# Changing a nanobody's side chains against a bacterial transport protein

The starting design was a 122-residue nanobody modelled against an ABC-type amino acid transport/signal transduction system protein from Pseudomonadota.

Target sequence: MISSLGKNAEREKVIDFSRAYAPFFLGVFGPKGAELKDAAALSGKSIGVTRGAVEDMVLTSVAPQAAQIKRYEDNNTTLSAYLSGQVQYVATGNLVVAAISRQNADKAPVPSFMLKDSPCFIGLKKNEPALKAKVDTLIEQGIKDGTLNGLSEKWLKAPLPASLGA

Starting nanobody: EVQLVESGGGLVQPGRSLTLSCAASGFTIIGKTLGWYRQAPGKQRELVAAILDRFTRYADSVKGRFTISRDNAKNSIYLQMNSLRPEDTALYYCALQRGYKNILRSSNYAYWGQGTQVTVSS

Backbone model:
């Protein structure tokens, strides 16, 4: 099972984690050439977010009162609202944006600024040391041979951070 | 062992205030999503407020009246409840999420306290 889980000591008591395999972050995304510098720049802008997501919590806490936050029921609906022009910006994860870049490269939103950094790990069932070793080896090989950097540049539009290579 | 222990509930008159406390042990609250949920008899649990570090979110029904906060040194979160109304009567739970999942779904919270009863009645 693969999921985007934060690693900490409490989670290590009930599941094991692979090494980090991707830069994941939550951010504000929008049109190329209209990048915002920070949350204050959302004043007078419309921005879509998925109701109850972590990005909803973060955006609600940092956005100016004049920002028009529109909440949608899931990631697909939120992205559709952006693509249709219902909102000018979208708060979401970079992995969500990467998926639409593959399908709609000319309409895909680009990052404006980061809301929260959250690197990705693969969650593994406890007492599967052979599986963990195999998964870690595949991630390590992909870092070393440039495969993960190539995928990051192709799909996330950013180089693989050096911290993942550590 | 992860534990969440709520306290501070009681019987109060409408318009009064209460502060709920949730003492956490077995983990640090830093970097974790914690929430206050409430459940009135015959109703589903609902989110009251959530906190992740400095970020907070409130149910519309309590916005402006309730304040969630944290004290990292005491490894605790609090819910200041002002201008209490009879519809705030419920069993209040502190809950911890294992990940960064949707905060509005109670099934995304792995650990729960026993709850503390708040009754608002004249």
């Amino acid at each position: 099972m693969i999921s985007s889980l934060g690693k900490n000591a409490e989670r290590e008591k009930v599941i094991d984690f692979s090494r980090a395999y991707a830069p994941f972050f939550l951010g504000v995304f929008g049109p190329k050439g209209a990048e915002l510098k920070d949350a204050a720049a959302l004043s007078g802008k419309s921005i879509g977010v998925t109701r109850g997501a972590v990005e909803d919590m973060v955006l609600t806490s940092v956005a100016p009162q004049a920002a028009q936050i529109k909440r949608y029921e899931d990631n697909n609906t939120t992205l559709s609202a952006y693509l249709s022009g219902q909102v000018q910006y979208v708060a979401t994860g970079n992995l969500v944006v990467a998926a639409i870049s593959r399908q709609n490269a000319d309409k895909a939103p680009v990052p404006s600024f980061m809301l929260k950094d959250s690197p990705c790990f693969i969650g593994l069932k406890k007492n599967e040391p052979a599986l963990k070793a195999k998964v870690d080896t595949l991630i390590e090989q992909g870092i070393k041979d440039g495969t993960l950097n190539g995928l990051s540049e192709k799909w996330l539009k950013a180089p693989l951070p050096a911290s993942l290579g550590a | 062992e992860v534990q969440l222990v709520e306290s501070g509930g009681g019987l109060v008159q409408p318009g009064r205030s209460l502060t709920l406390s949730c003492a956490a042990s077995g983990f640090t609250i830093i970097g974790k999503t914690l929430g206050w949920y409430r459940q009135a008899p015959g109703k589903q649990r609902e989110l009251v407020a959530a906190i992740l570090d400095r970020f907070t979110r409130y149910a519309d029904s309590v916005k402006g009246r309730f304040t969630i906060s944290r004290d990292n040194a005491k490894n605790s979160i609090y819910l200041q409840m002002n201008s209490l109304r009879p519809e705030d009567t419920a069993l209040y739970y502190c809950a911890l999420q294992r990940g960064y999942k949707n905060i509005l779904r109670s099934s995304n919270y792995a650990y729960w306290g026993q709850g503390t009863q708040v009754t608002v009645s004249s």

Residues are numbered sequentially along each chain, not by an antibody scheme. All structures and shifts in binding were computed, and none was checked by experiment.

All three binding loops met the target. In CDR1, F27, T28 and K32 gathered around target E10. In CDR2, L52 lay against target M57 and K116, F55 covered the target helix at V58, S61 and V62, and R57 formed a salt bridge with target D56. In CDR3, Y100 rested on target V54 and K116, while N102, I103 and L104 followed the target loop at R51 and G52.

## Round 1: Q97L

With Q97L, predicted affinity rose sharply over the starting design. In CDR3, the glutamine had made no lasting target contact, and the leucine only brushed target V54. Binder Y100 gained packing against target L26 and S118, although hydrogen bonds to target S61 and R11 disappeared. A nonpolar residue here may have helped seat the loop. The change was kept.

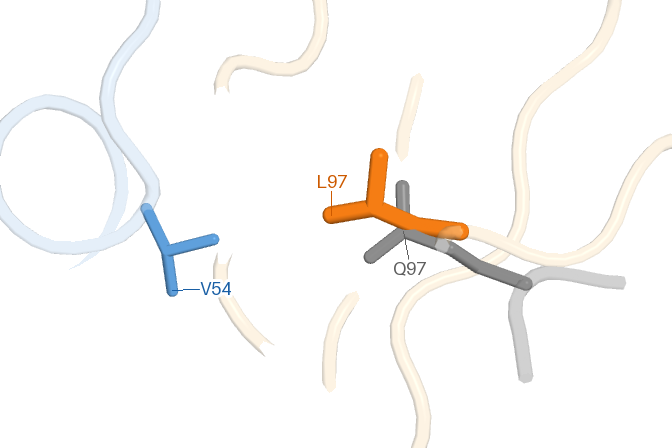
Q97L beside target V54, with the old side chain gray, the new one orange and the target's residues blue. The close-ups each come from a single predicted structure, whose polar contacts are dashed; the discussion ignores those that don't recur across predictions.

## Round 2: L97I and R98D

The variant with L97I and R98D was expected to bind far more weakly than the best design so far. Isoleucine lost the light touch on target V54, and neither residue at binder position 98 held a steady contact. Branching near the backbone or the charge reversal could have disturbed CDR3, but their effects could not be separated. Both were dropped.

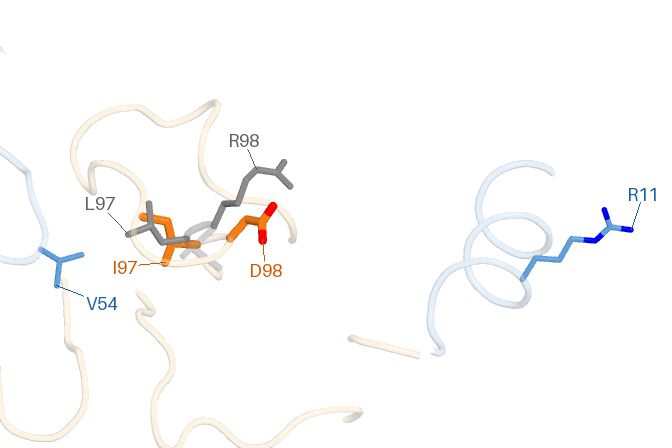
L97I and R98D with target R11 and V54.

## Round 3: R54M

In the model, R54M made the binder less sticky toward the target, and it was set aside. The CDR2 arginine had grazed target V62, whereas methionine found no regular partner. Binder A50, F55 and I103 gained packing against target M57, so the contacts did not readily explain the decline.

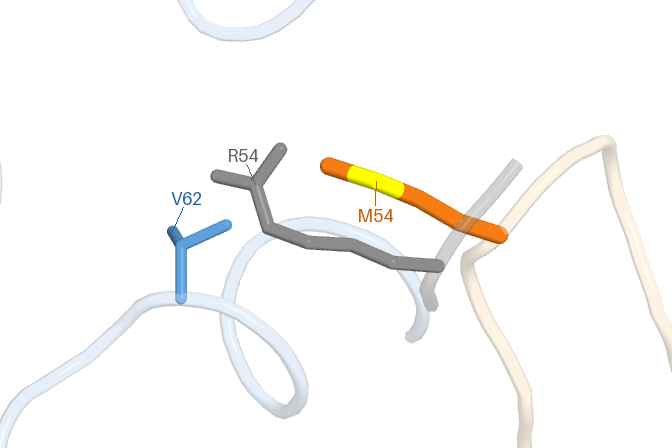
R54M with target V62.

## Round 4: I51V and K101P

The variant carrying I51V and K101P was predicted to bind much less avidly than the best design so far. Binder I51 in CDR2 had lightly touched target M57, and binder K101 in CDR3 had skimmed target V54. The variant could not be placed reliably, leaving its contacts unknown. Proline may have distorted CDR3, though valine could also have contributed. Neither was kept.

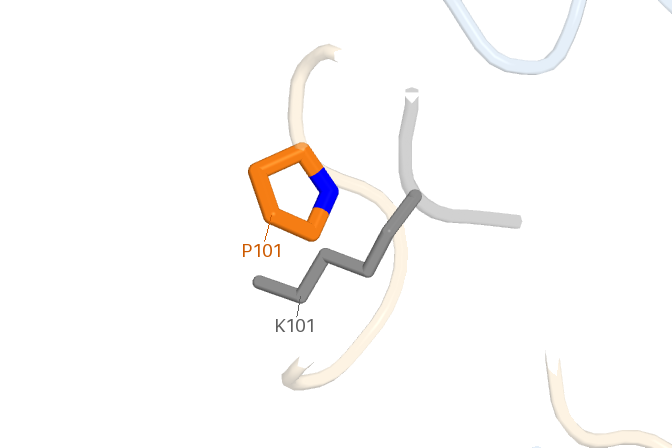
K101P, with no target residue near enough to be drawn.

## Round 5: I103L

According to the structural model, I103L increased binding. Both residues lay against target G52 and shared a backbone hydrogen bond with it, but leucine also reached target M57. Moving the branch one carbon outward probably suited that nonpolar side chain. This CDR3 change was carried forward with Q97L.

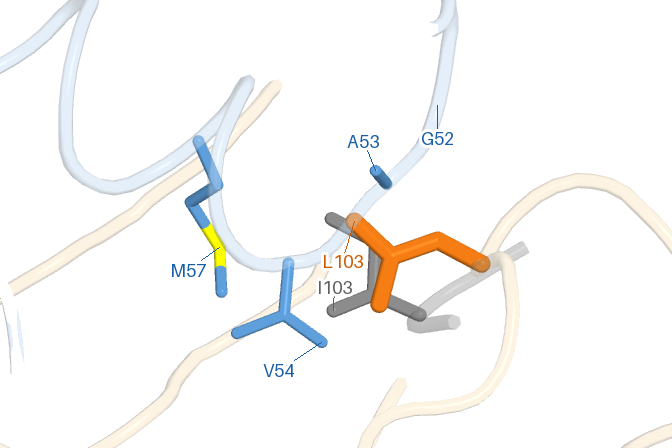
I103L with target G52, A53, V54 and M57.

## Round 6: I30S

Relative to the best design so far, I30S was predicted to bind about the same. Neither isoleucine nor serine at this CDR1 position engaged the target consistently, which may explain why size and polarity mattered so little. Isoleucine stayed.

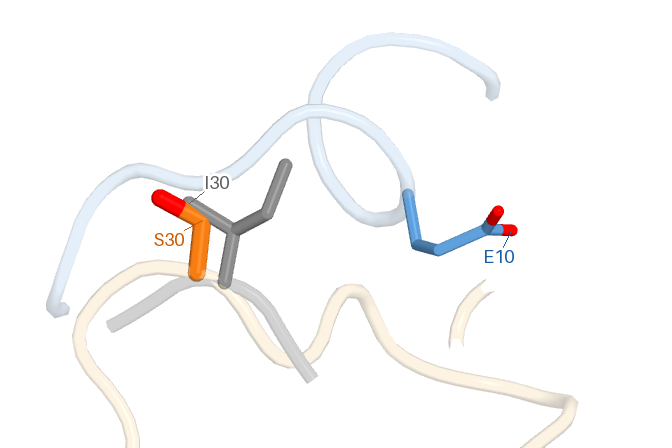
I30S with target E10.

## Round 7: Y100F and N108D

With Y100F and N108D together in CDR3, computed affinity rose. Phenylalanine kept the tyrosine's contacts with target L26, V54, K116 and S118, though not F24, while binder position 108 had no stable contact before or after. Binder K101 gained a backbone hydrogen bond with target V54, and binder T28 and F55 picked up target N8 and M57, respectively. Losing the hydroxyl may have suited a largely nonpolar patch, but neither change was tested alone. Both were carried forward.

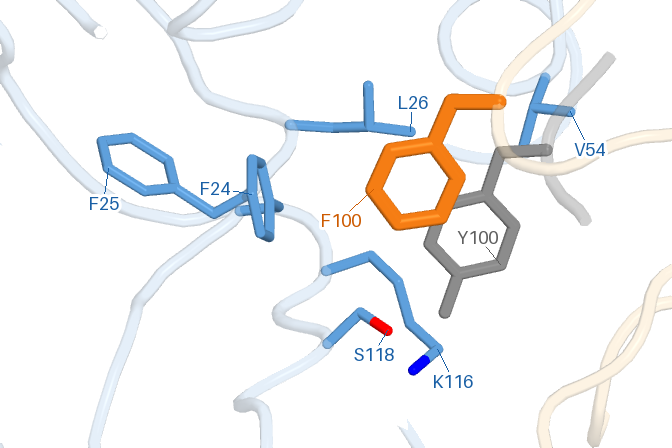
Y100F with target F24, F25, L26, V54, K116 and S118.

## Round 8: T28Q

The T28Q variant was expected to bind about as tightly as the best design so far. Threonine had rested against target N8 and E10, whereas glutamine merely grazed target A9. That CDR1 packing apparently contributed little, and the change was not adopted.

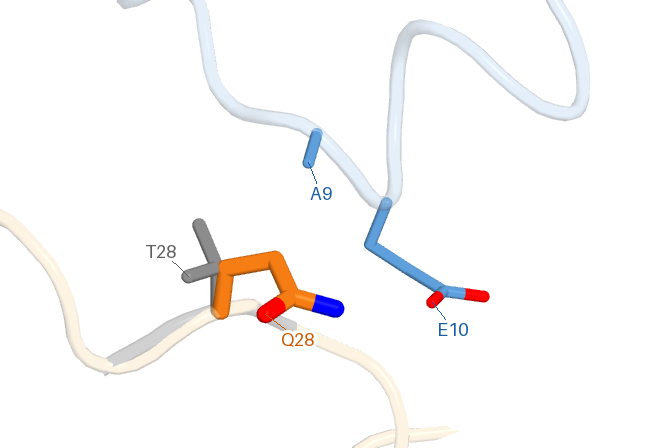
T28Q with target A9 and E10, the old binder laid onto the new pose.

## Round 9: D53W and N102E

Together, D53W and N102E left the modelled binder far less sticky. In CDR2, D53 had formed a salt bridge with target K116. In CDR3, N102 had hydrogen-bonded to the backbone of target R51 and lain against target G52. No dependable arrangement emerged for the variant. Tryptophan cannot form that salt bridge, and glutamate lacks asparagine's side-chain hydrogen-bond donor, so either could have been responsible. Both were discarded.

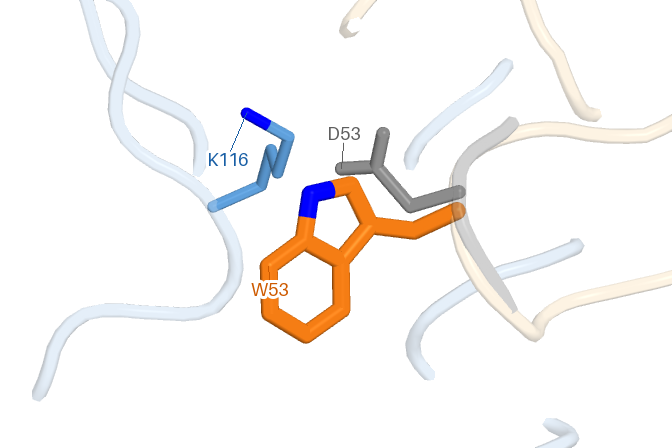
D53W with target K116, the variant laid onto the earlier design's pose.

## Round 10: N102R

The N102R variant was predicted to bind much less avidly than the best design so far. Arginine gave up target R51 and G52, instead bonding to the backbone of target E73 and leaning on D74. Binder L104 lost its packing against target R51, and binder R105 lost its own bond to target E73. The longer side chain seemed to unsettle its neighbours, and asparagine stayed.

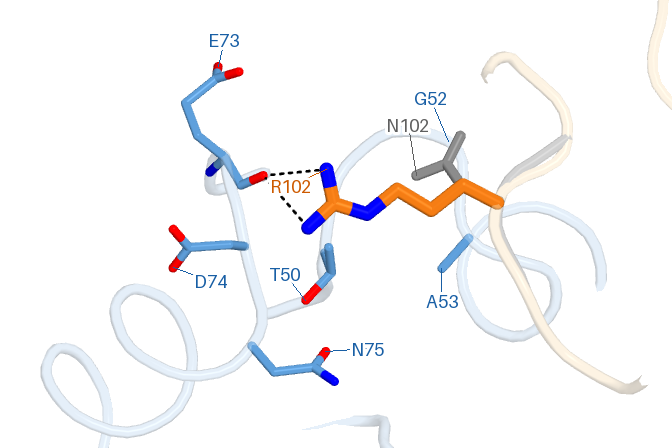
N102R with target residues including G52, E73 and D74, the old binder laid onto the new pose.

## Round 11: I30Y

According to the model, I30Y left binding essentially unaffected and was not kept. Tyrosine settled against target N8, which isoleucine had only brushed, while binder T28 lost its contact there. As with serine earlier, this CDR1 position appeared tolerant.

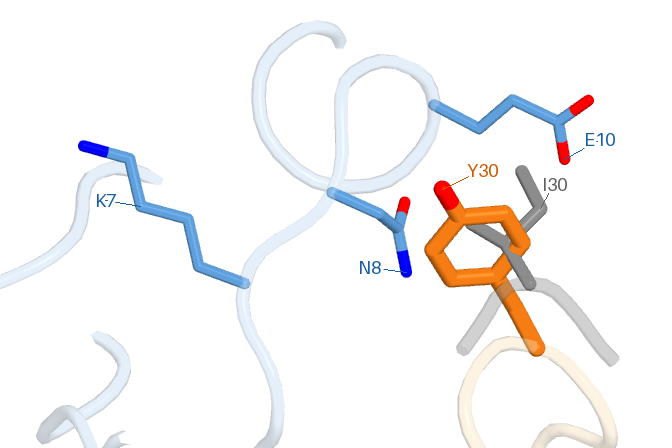
I30Y with target K7, N8 and E10.

## Round 12: I51F

Relative to the best design so far, I51F was computed to bind worse. Both side chains made only glancing contact with target M57, but binder L103 lost its packing against target G52, as did binder T28 against target N8. The larger ring may have shifted the loops indirectly. Isoleucine was retained.

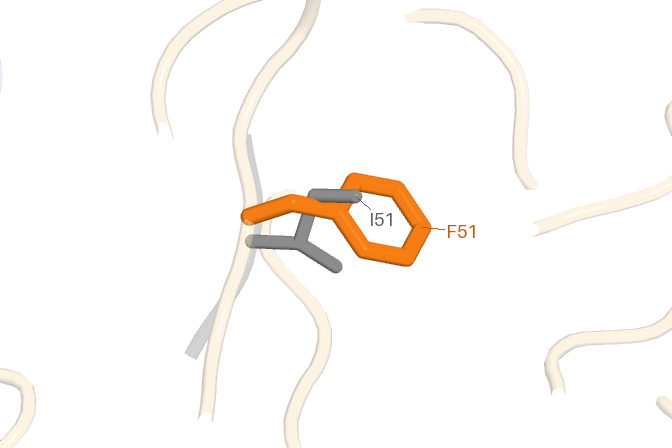
I51F, with no target residue close enough to be shown.

## Round 13: L103F

With L103F, predicted affinity fell steeply. Phenylalanine preserved leucine's contacts with target G52 and M57 and added A53, but the backbone bond between binder K101 and target V54 vanished. The ring was perhaps too bulky for CDR3 to lie properly, despite touching more of the target. Leucine stayed.

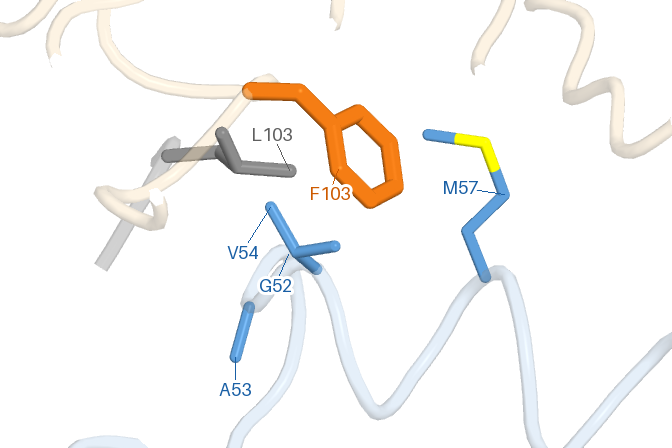
L103F with target G52, A53, V54 and M57.

## Round 14: K101W and N102Q

The variant with K101W and N102Q was expected to bind far more weakly than the best design so far. The original residues had bonded to the target backbone at V54 and R51, respectively, and the variant's placement was too uncertain to interpret. Tryptophan's bulk or glutamine's extra length might have spoiled that fit. Neither was carried forward.

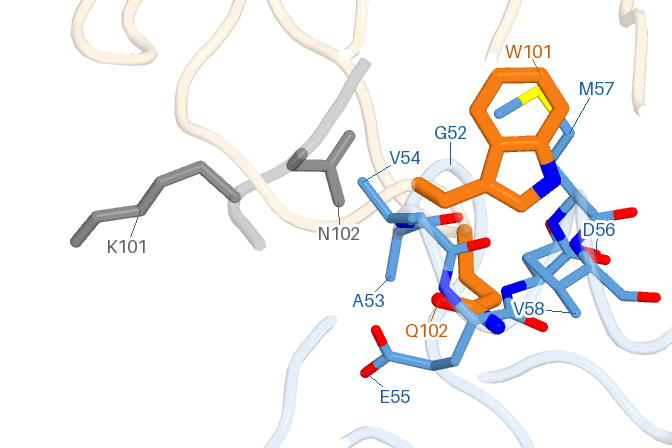
K101W and N102Q with target G52 through V58, the variant laid onto the earlier design's pose.

## Round 15: K101G

In the calculation, K101G made the binder neither appreciably more nor less sticky. Glycine preserved the backbone hydrogen bond with target V54, although binder L104 and T28 lost packing against target R51 and N8, respectively. This suggested that the position worked mainly through its backbone. Lysine remained in place.

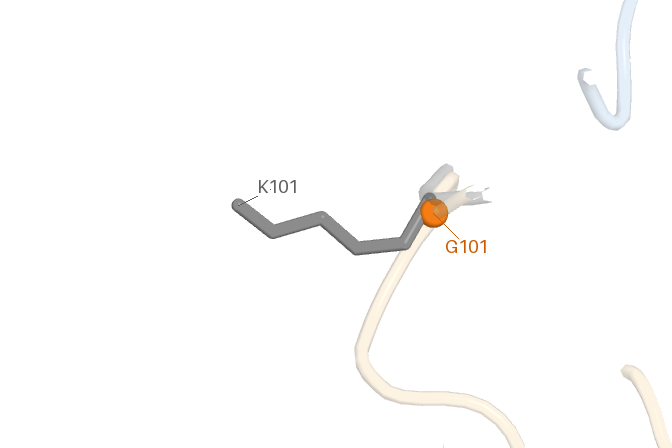
K101G, the old binder laid onto the new pose, with no target residue near enough to be drawn.

## Round 16: T33I and F100L

The variant combining T33I and F100L was predicted to bind less avidly than the best design so far. In CDR1, threonine had skimmed target V54 and M57, and isoleucine pressed against V54. Binder L100 contacted target F24, L26 and V54 but no longer K116 or S118, and binder D53 lost its salt bridge to target K116. Removing the ring was a plausible cause, though it was not isolated. Both changes were dropped.

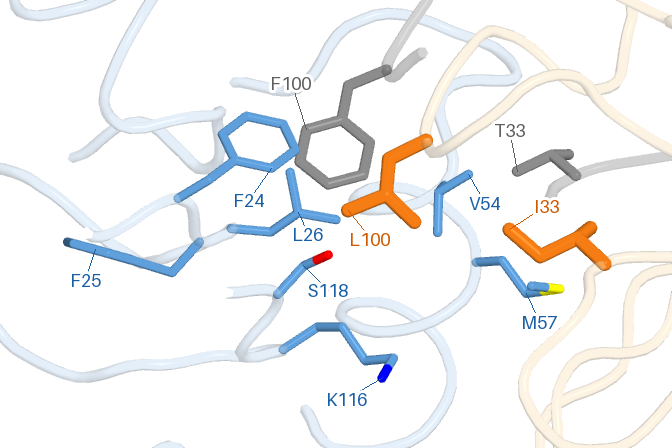
T33I and F100L with target residues including F24, L26, V54, M57, K116 and S118.

## The final design and what the target favors

The best design overall came from round 7 and carried Q97L, Y100F, I103L and N108D, all in CDR3. It was predicted to bind far better than the start, with a confidently modelled interface.

Final nanobody: EVQLVESGGGLVQPGRSLTLSCAASGFTIIGKTLGWYRQAPGKQRELVAAILDRFTRYADSVKGRFTISRDNAKNSIYLQMNSLRPEDTALYYCALLRGFKNLLRSSDYAYWGQGTQVTVSS

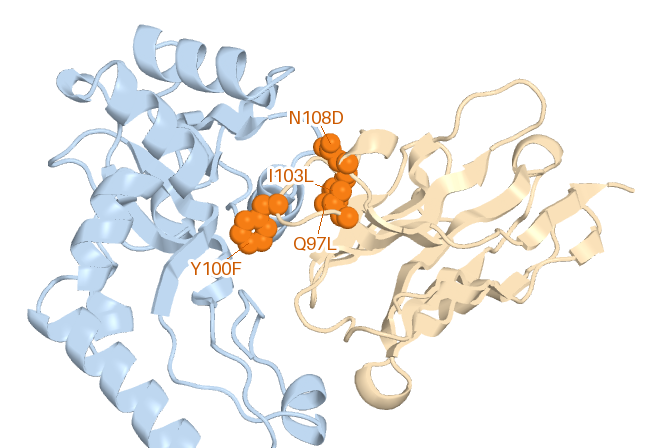
The whole final complex, with the target pale blue, the binder pale orange and side chains that differ from the start as orange spheres.

The predictions favored a CDR3 that hydrogen-bonded to the target backbone at R51, G52 and V54, with well-fitted nonpolar side chains alongside. On the binder, that meant leucine at 97, asparagine at 102 and leucine at 103, reaching target M57. Phenylalanine at binder position 100, covering target L26, V54, K116 and S118, was favored in company with N108D. CDR2 completed the interface, with F55 on the target helix and salt bridges from binder D53 and R57 to target K116 and D56, although none of these three was changed alone.

Binder positions 28 and 30 tolerated the changes tried, and 101 accepted glycine. The predictions argued against phenylalanine at 51 or 103, methionine at 54 and arginine at 102. Paired changes also suggested caution about reversing the charge at 98, removing the ring at 100, placing proline or tryptophan at 101, or giving up the acid at 53. Overall, they favored side chains that preserved the loop's backbone fit over those that simply added bulk.